# Antibody Fv variants against an RNHCP domain-containing protein

The target was an RNHCP domain-containing protein from the Terrabacteria group.

Target sequence, possibly a single domain: MSHSGTPISRLSTFTCVRCGLTVCVTTPDAVPRTHCPNCLAGRHGRCDARTHPIAVAVQRDGDWMLIHRCTGCDRLEAGPVASDDNQLLLIRIAVKPLAQPPFPLEHLAHL

Starting Fv, with heavy and light chains each numbered sequentially: VH: QVQLVQSGAEVKKPGASVKVSCKAFGYTSTDYRMHWVRQAPGQGLEWVGWISIDSGKTNYAQKFQGRVTMTRDTSISTAYMELSRLRSDDTAVYYCARSIGELPILDIWGQGTMVTVSS VL: DIQMTQSPSSVSASVGDRVTIACRASESIDFFLNWYQQRPGKAPQLLIYAATILRSGVPSRFSGSGSGTDFTLTINSLQPEDFATYYCQQGQSSPFTFGGGTKLEIK

Co-folded model of the target and the binder:
Amino acid sequence: MSHSGTPISRLSTFTCVRCGLTVCVTTPDAVPRTHCPNCLAGRHGRCDARTHPIAVAVQRDGDWMLIHRCTGCDRLEAGPVASDDNQLLLIRIAVKPLAQPPFPLEHLAHL
Amino acid sequence: QVQLVQSGAEVKKPGASVKVSCKAFGYTSTDYRMHWVRQAPGQGLEWVGWISIDSGKTNYAQKFQGRVTMTRDTSISTAYMELSRLRSDDTAVYYCARSIGELPILDIWGQGTMVTVSS
Amino acid sequence: DIQMTQSPSSVSASVGDRVTIACRASESIDFFLNWYQQRPGKAPQLLIYAATILRSGVPSRFSGSGSGTDFTLTINSLQPEDFATYYCQQGQSSPFTFGGGTKLEIK
């Protein structure tokens, strides 16, 4: 049962279907999780399909947003990065476009 | 410099099919999608669909589902769009355009291929 | 499908003018909005992505703003090469629909 349909309130946890980590349904900042803090995979609330992280966006105030793509409906969703999210994976996703230069050398000029 | 070069103009009869090619130059990664966008004379842009160069997976606008087939041949860096059962309102310029990874940002466009379905 | 509505459909302006073009989505698309310029007889070219980010090489007289459903493209101090048709496109979910275009003509 997904975390959006049947509450796991008896345990207050869910188990990530991608990596197997069992984690609290809320972040350390006391907000509902949108993704697994280890592998950053999530579930799309609209269609309950899996989502995977594809990019990081930086808001004007410096806060990072994680962009997911839904595997069921192909929708993109932007959500906040949690304080306990996997920092190495976040950095890897954030720098990935720069490491594959056919997407754009001009993107580097914006940094 | 990265560029997309498309096959030449085509004139077809109603009911026929057309296959347009789009060859990529100046990059070697397959981690991108090729989108197809058409523009009827004097009209705006209409998204047709994409193909993942890496996996071959496709996604078509519902309007074209059943009439469009997108393929690619990674050995020659070429993507194809075939549109069948042509009718006069398929007359348009057909553009290929790429997006890196899964972000639908069309950063490089081909020159366009005019397809005319006879009057 | 997400409908994208551009306004105006055309505008006449002079070199040196400031022009604002509007784009509205039928539902929230967050910041997943791109702008393209198409000069007569040419393929479209990306100007702005993620609503506000200029593609490298695009002059600073172009700017984008907005989020959610309402977006604008602003061109300050128009130049002769800016007379073209401009399209917005939502990038949140397929089909990745375009606005109807805004033709910018010399007055």

Nothing here rests on measurement; every structure and outcome was predicted.

## Heavy CDR3 and the light-chain face

The first trial changed heavy Asp107 to Pro, and predicted affinity increased. The CDR3 aspartate had only grazed target Pro102, whereas the proline packed against it, as did neighbouring heavy Ile108. Light Ser56 also gained a backbone hydrogen bond with target Glu106. A nonpolar ring probably suited this proline-rich stretch better than a carboxylate. This variant became the working design.

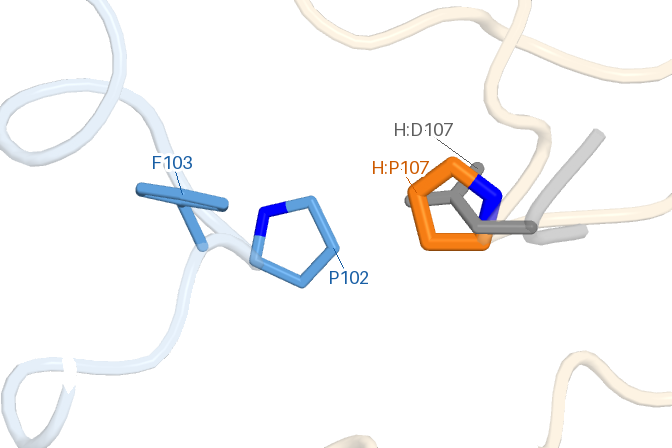
Heavy Asp107 to Pro, with the old side chain gray, the new one orange, and target Pro102 and Phe103 blue. Each close-up shows one of several predicted models, with close polar atoms joined by dashes; the description keeps to bonds found in a majority of the models.

Replacing light Gln92 with Leu gave a predicted loss. In light CDR3, the glutamine had hydrogen-bonded to target Arg75 and the backbone of target Leu76. Leucine packed on both and kept the main-chain pairing with Leu76, but could not make the side-chain bonds. The salt bridge from light Glu27 to target Arg46 also disappeared, so the cause was not necessarily local.

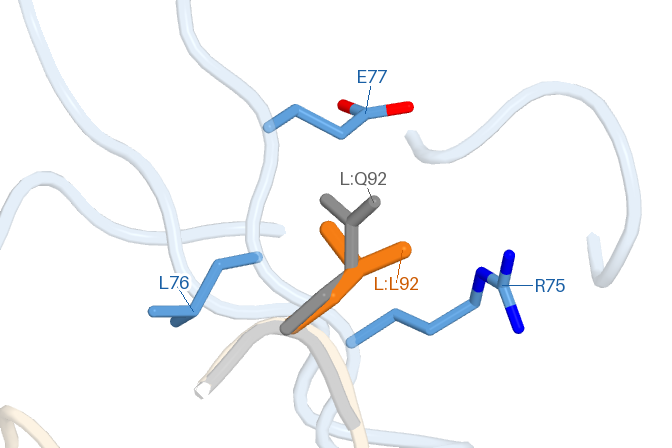
Light Gln92 to Leu, beside target Arg75, Leu76 and Glu77.

With light Tyr49 to Asp, predicted binding was essentially unchanged. This framework tyrosine had brushed target Pro104 and His107, and aspartate made no lasting contact. Heavy Ser29 picked up packing on target Gln100 while light Ser56 lost its bond to target Glu106. The tyrosine looked peripheral and was left in place.

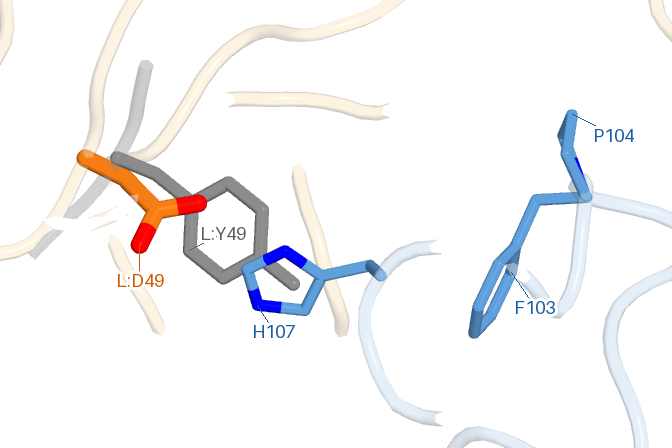
Light Tyr49 to Asp, near target Phe103, Pro104 and His107.

Heavy Glu102 to Asp produced a large predicted loss. From CDR3, the glutamate had hydrogen-bonded to target His52, packed on target Ile54 and Arg69, and formed a salt bridge with that arginine. The variant could not be placed reliably on the target. Since aspartate keeps the charge but is one methylene shorter, reach was the likely problem.

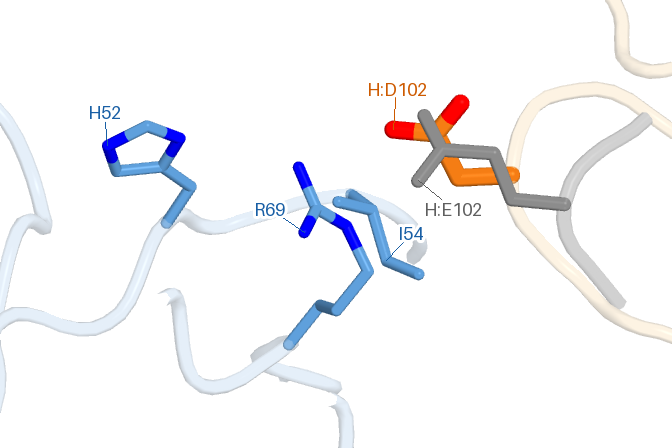
Heavy Glu102 to Asp, with target His52, Ile54 and Arg69.

Light Gln92 to Ile left predicted affinity about level and was not adopted. Like leucine, isoleucine packed on target Arg75 and Leu76 and retained only the main-chain hydrogen bond. Glutamine's side-chain bonds therefore seemed dispensable. This time the bridge from light Glu27 to target Arg46 survived, one possible reason the two isomers differed.

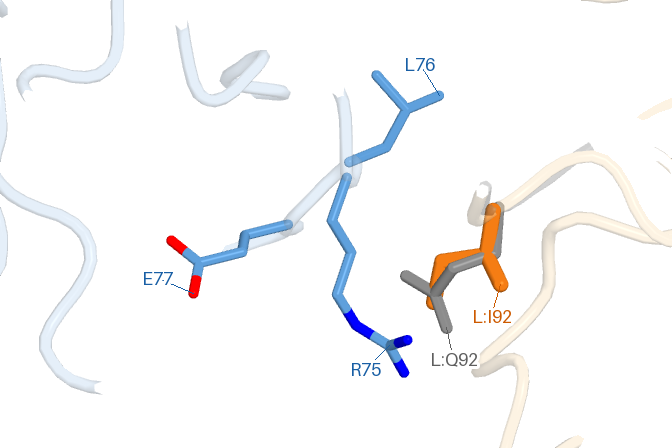
Light Gln92 to Ile, beside target Arg75, Leu76 and Glu77.

Changing heavy Gly101 to Glu reduced predicted binding. Glycine had scarcely met target Gln100; glutamate hydrogen-bonded to it and packed on target Lys96, although light Ser56 lost its bond to target Glu106. These contacts did not readily explain the loss. Perhaps CDR3 needed glycine's backbone freedom here.

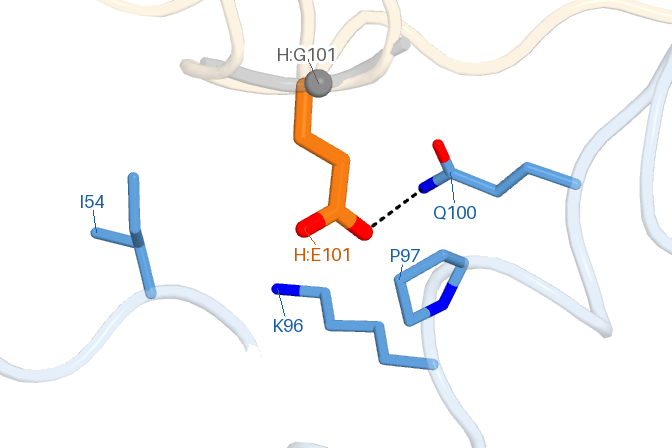
Heavy Gly101 to Glu, among target Ile54, Lys96, Pro97 and Gln100.

## The light-chain loops

The next trial combined light Phe32 to Leu with light Ile53 to Met, and predicted affinity decreased sharply. The CDR1 phenylalanine had lain against target Ile67, Leu76, Glu77 and Ala78, while the CDR2 isoleucine had only skimmed target His107. No dependable binding arrangement emerged. Removing a broad aromatic ring from this largely hydrophobic strand surface was the likelier cause, though neither replacement was tested alone.

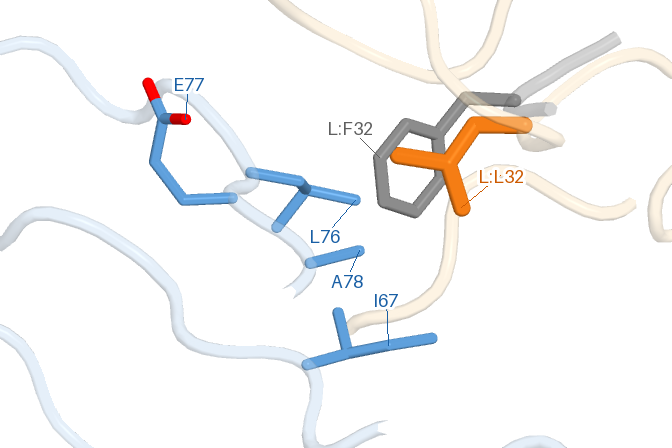
Light Phe32 to Leu, with target Ile67, Leu76, Glu77 and Ala78.

Light Ile53 to Arg together with light Ser94 to Pro brought a predicted gain. Arginine reached the backbone of target Val58 with a hydrogen bond that isoleucine could not offer. Proline packed on target Asp74, where serine had held no stable contact, and may also have stiffened CDR3. Either could have helped, despite the loss of the links from light Glu27 to target Arg46 and light Ser56 to target Glu106. Both entered the working design.

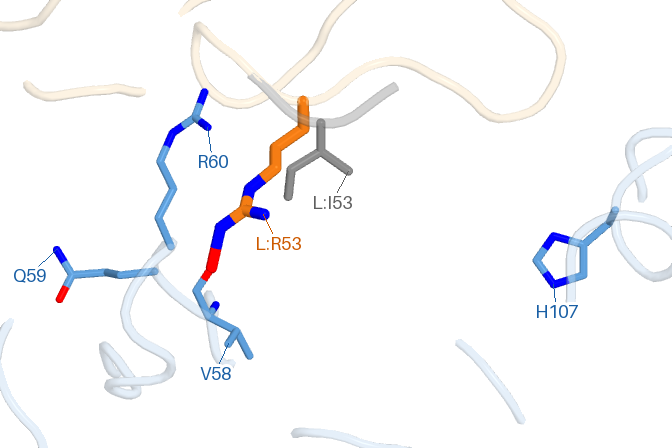
Light Ile53 to Arg, near target Val58, Gln59, Arg60 and His107.

After light Ser93 to Phe, predicted affinity decreased. Both residues packed on target Arg75, but with phenylalanine that arginine lost its salt bridge to light Glu27. The bulky ring may have disturbed the charge pair, and new packing of heavy Pro107 on target Phe103 apparently did not compensate.

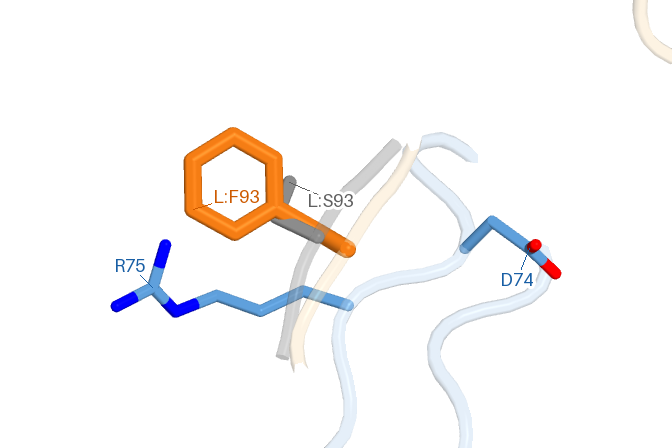
Light Ser93 to Phe, beside target Asp74 and Arg75.

Light Arg55 to Gln made no appreciable difference to predicted binding. Neither residue engaged the target consistently from this CDR2 position, which probably explained why removing the charge mattered so little. The arginine stayed.

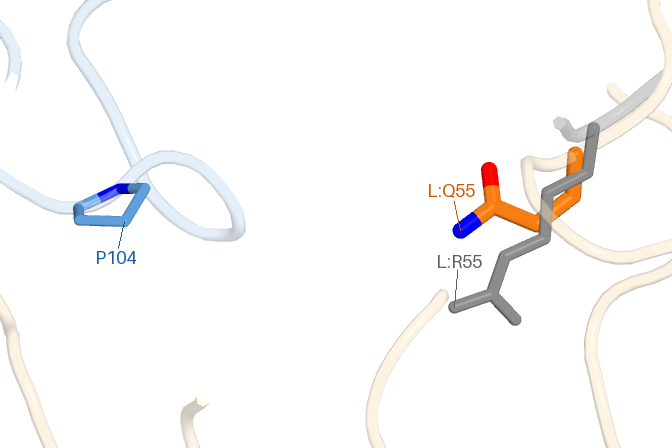
Light Arg55 to Gln, shown with target Pro104.

## Around target Arg69, Asp74 and Arg75

Pairing heavy Arg33 to Lys with light Gln92 to Ser greatly reduced predicted binding. In heavy CDR1, lysine remained near the like-charged target Arg69 but lacked arginine's salt bridge to target Asp74. Serine kept the main-chain bond to target Leu76 and gave up the contacts with target Arg75.

The Fv also shifted. Light Ser28 and Phe32 gained contacts, but heavy Leu103 left target Ile54, and heavy Pro107 and Ile108 left target Pro102. The loss could not be assigned to either replacement.

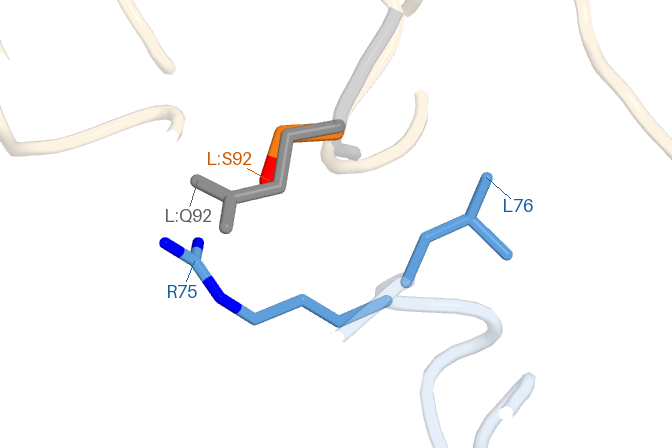
Light Gln92 to Ser, beside target Arg75 and Leu76.

Heavy Glu102 to Trp resulted in a predicted loss. Tryptophan still packed on target Ile54 and Arg69 but could not form the salt bridge, and heavy Pro107 and Ile108 came away from target Pro102. Taken with the heavier penalty for aspartate, this suggested that the position needed both reach and negative charge.

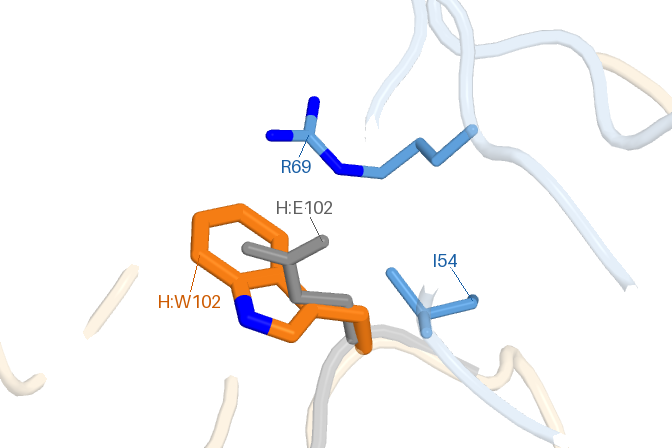
Heavy Glu102 to Trp, with target Ile54 and Arg69.

When heavy Tyr27 to Leu accompanied light Gln92 to Arg, predicted affinity held roughly steady. Leucine lost the tyrosine's packing on target Gln100. Arginine kept the bonds to target Leu76 and added a salt bridge to target Glu77, but packed against the like-charged target Arg75 without glutamine's hydrogen bond. Benefits and costs may have cancelled, and neither replacement was kept.

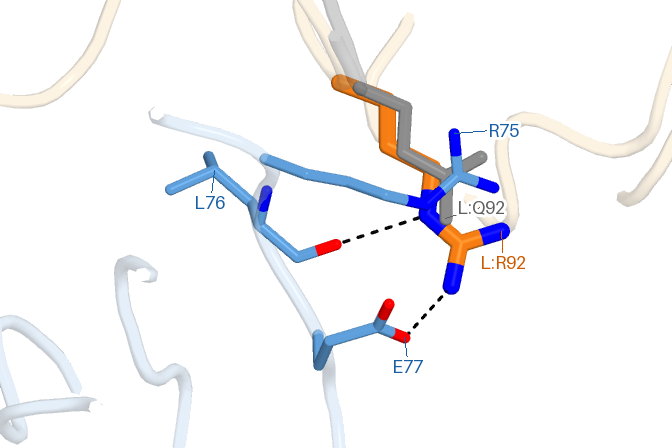
Light Gln92 to Arg, beside target Arg75, Leu76 and Glu77.

With heavy Arg33 to Trp and heavy Ile105 to Glu, predicted binding was improved. Tryptophan made only glancing contact with target Arg69, removing both a like-charge encounter there and the salt bridge to target Asp74. That aspartate instead took a salt bridge from heavy Lys57 and a hydrogen bond from heavy Asn59.

In CDR3, heavy position 105 had no persistent target contact before or after. Heavy Ile100 gained packing on target Gln100, while heavy Glu102 and Leu103 lost theirs on target Arg69 and Ile54, respectively. Both replacements were carried forward.

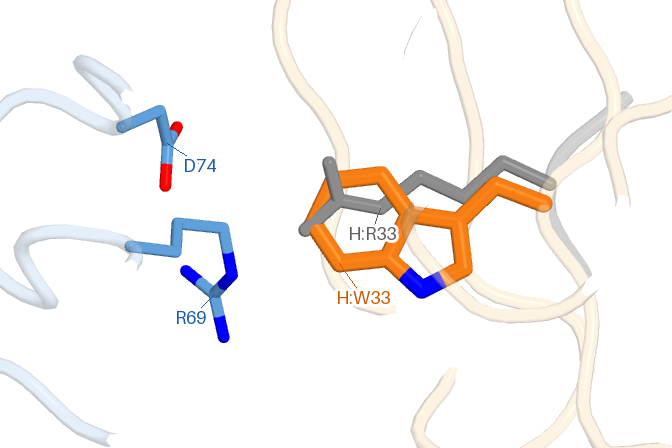
Heavy Arg33 to Trp, with target Arg69 and Asp74.

Heavy Trp33 to Arg, combined with heavy Ser99 to Ala, caused a steep decrease in predicted affinity. Arginine regained its bridge to target Asp74 and its proximity to target Arg69, while heavy Trp50, Lys57 and Asn59 all lost their hold on that aspartate. Neither serine nor alanine at heavy position 99 contacted the target steadily.

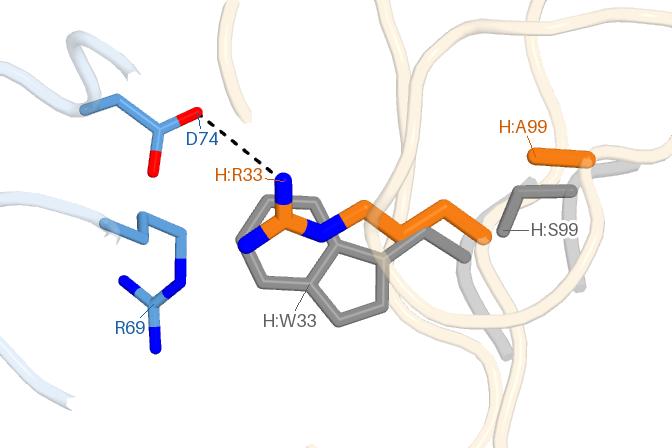
Heavy Trp33 to Arg and heavy Ser99 to Ala, with target Arg69 and Asp74.

Heavy Trp33 to Arg alone left predicted binding about the same, so tryptophan stayed. Arginine bridged to target Asp74 and packed on target Arg69 despite their like charges. Heavy Lys57 and Asn59 again released Asp74, but heavy Trp50 hydrogen-bonded to it, and heavy Glu102 and Leu103 gained contacts.

This implicated heavy Ala99, alone or with the arginine, in the preceding loss. It also pointed to heavy Glu105 as the likelier source of the earlier gain. Direct contacts explained neither effect; both may have acted through the shape of CDR3.

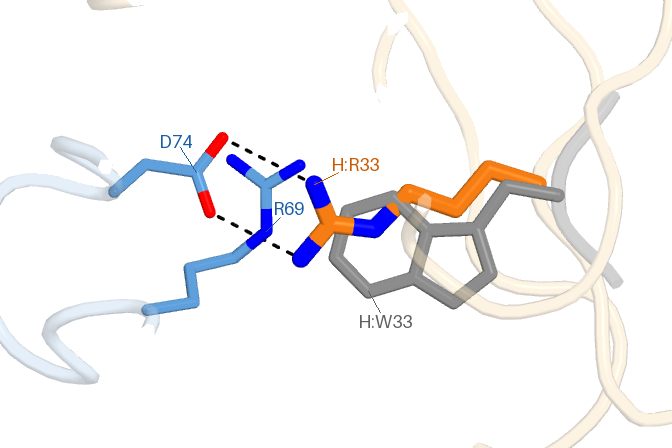
Heavy Trp33 to Arg, with target Arg69 and Asp74.

## The edges of the interface

Light Ser56 to Gly was neutral for predicted affinity and was not retained. The CDR2 serine by then lay only loosely against target Glu106, and glycine made no regular contact, so there was probably little to lose.

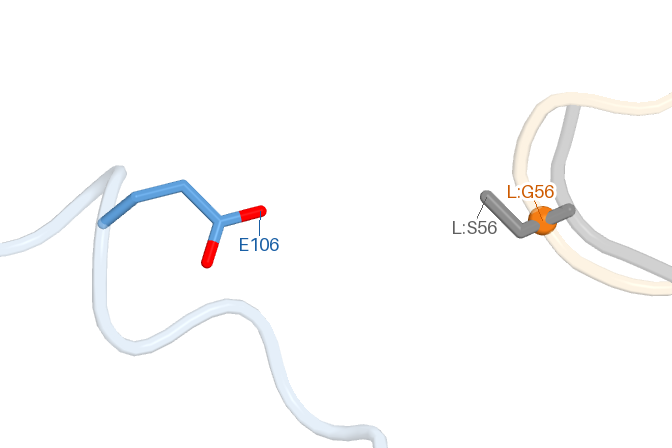
Light Ser56 to Gly, near target Glu106.

Heavy Pro107 to Gly with light Pro94 to Ser led to a large predicted loss. Light Pro94 had packed on target Asp74, whereas heavy Pro107 no longer had a firm target contact. The variant yielded no trustworthy complex. Removing a proline from each CDR3 may have loosened the loops, but their separate contributions were unresolved.

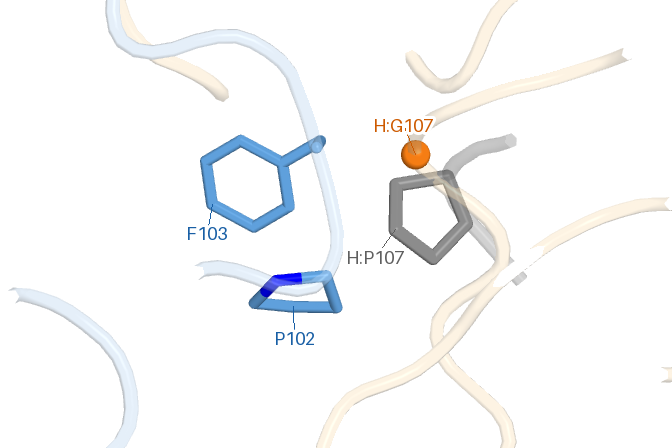
Heavy Pro107 to Gly, near target Pro102 and Phe103.

## The interface as a whole

The best design carried heavy Trp33, Glu105 and Pro107 with light Arg53 and Pro94. It showed a large predicted gain over the start, and its interface was modelled with moderate confidence.

Its sequence: VH: QVQLVQSGAEVKKPGASVKVSCKAFGYTSTDYWMHWVRQAPGQGLEWVGWISIDSGKTNYAQKFQGRVTMTRDTSISTAYMELSRLRSDDTAVYYCARSIGELPELPIWGQGTMVTVSS VL: DIQMTQSPSSVSASVGDRVTIACRASESIDFFLNWYQQRPGKAPQLLIYAATRLRSGVPSRFSGSGSGTDFTLTINSLQPEDFATYYCQQGQSPPFTFGGGTKLEIK

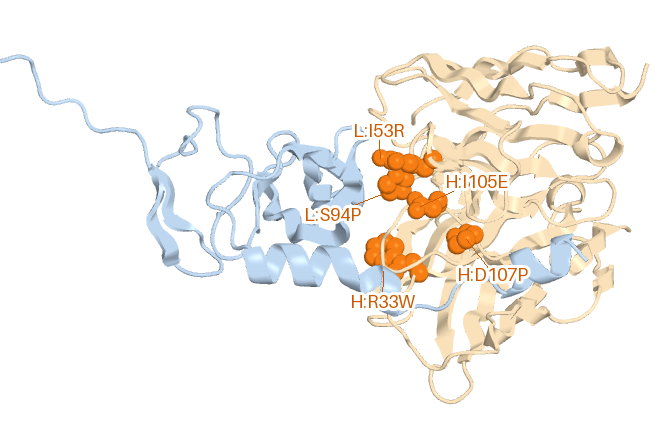
The whole final complex, with the target pale blue, the binder pale orange and side chains differing from the start as orange spheres.

The predictions favored a long acidic side chain at heavy position 102, where glutamate met target His52, Ile54 and Arg69. They also favored hydrophobic cover around target Ile67, Leu76 and Ala78, supplied by light Phe31 and Phe32, though only Phe32 was varied, and in a pair. Light position 92 paired with the target Leu76 backbone and accepted glutamine or isoleucine, with a small light Ser93 alongside and light Glu27 bridging to target Arg75. Heavy Trp50, Lys57 and Asn59 surrounded target Asp74. Light Arg53 and Pro94 were favored together, as was heavy Pro107 alone, while heavy position 33 tolerated tryptophan or arginine.

The predictions argued against shortening or neutralizing heavy Glu102, glutamate at heavy 101, leucine at light 92 and phenylalanine at light 93. Less directly, they warned against giving up light Phe32, heavy Ser99 or the two introduced prolines together. Even residues with no direct hold on the target seemed to matter, perhaps by shaping the loops that did the binding.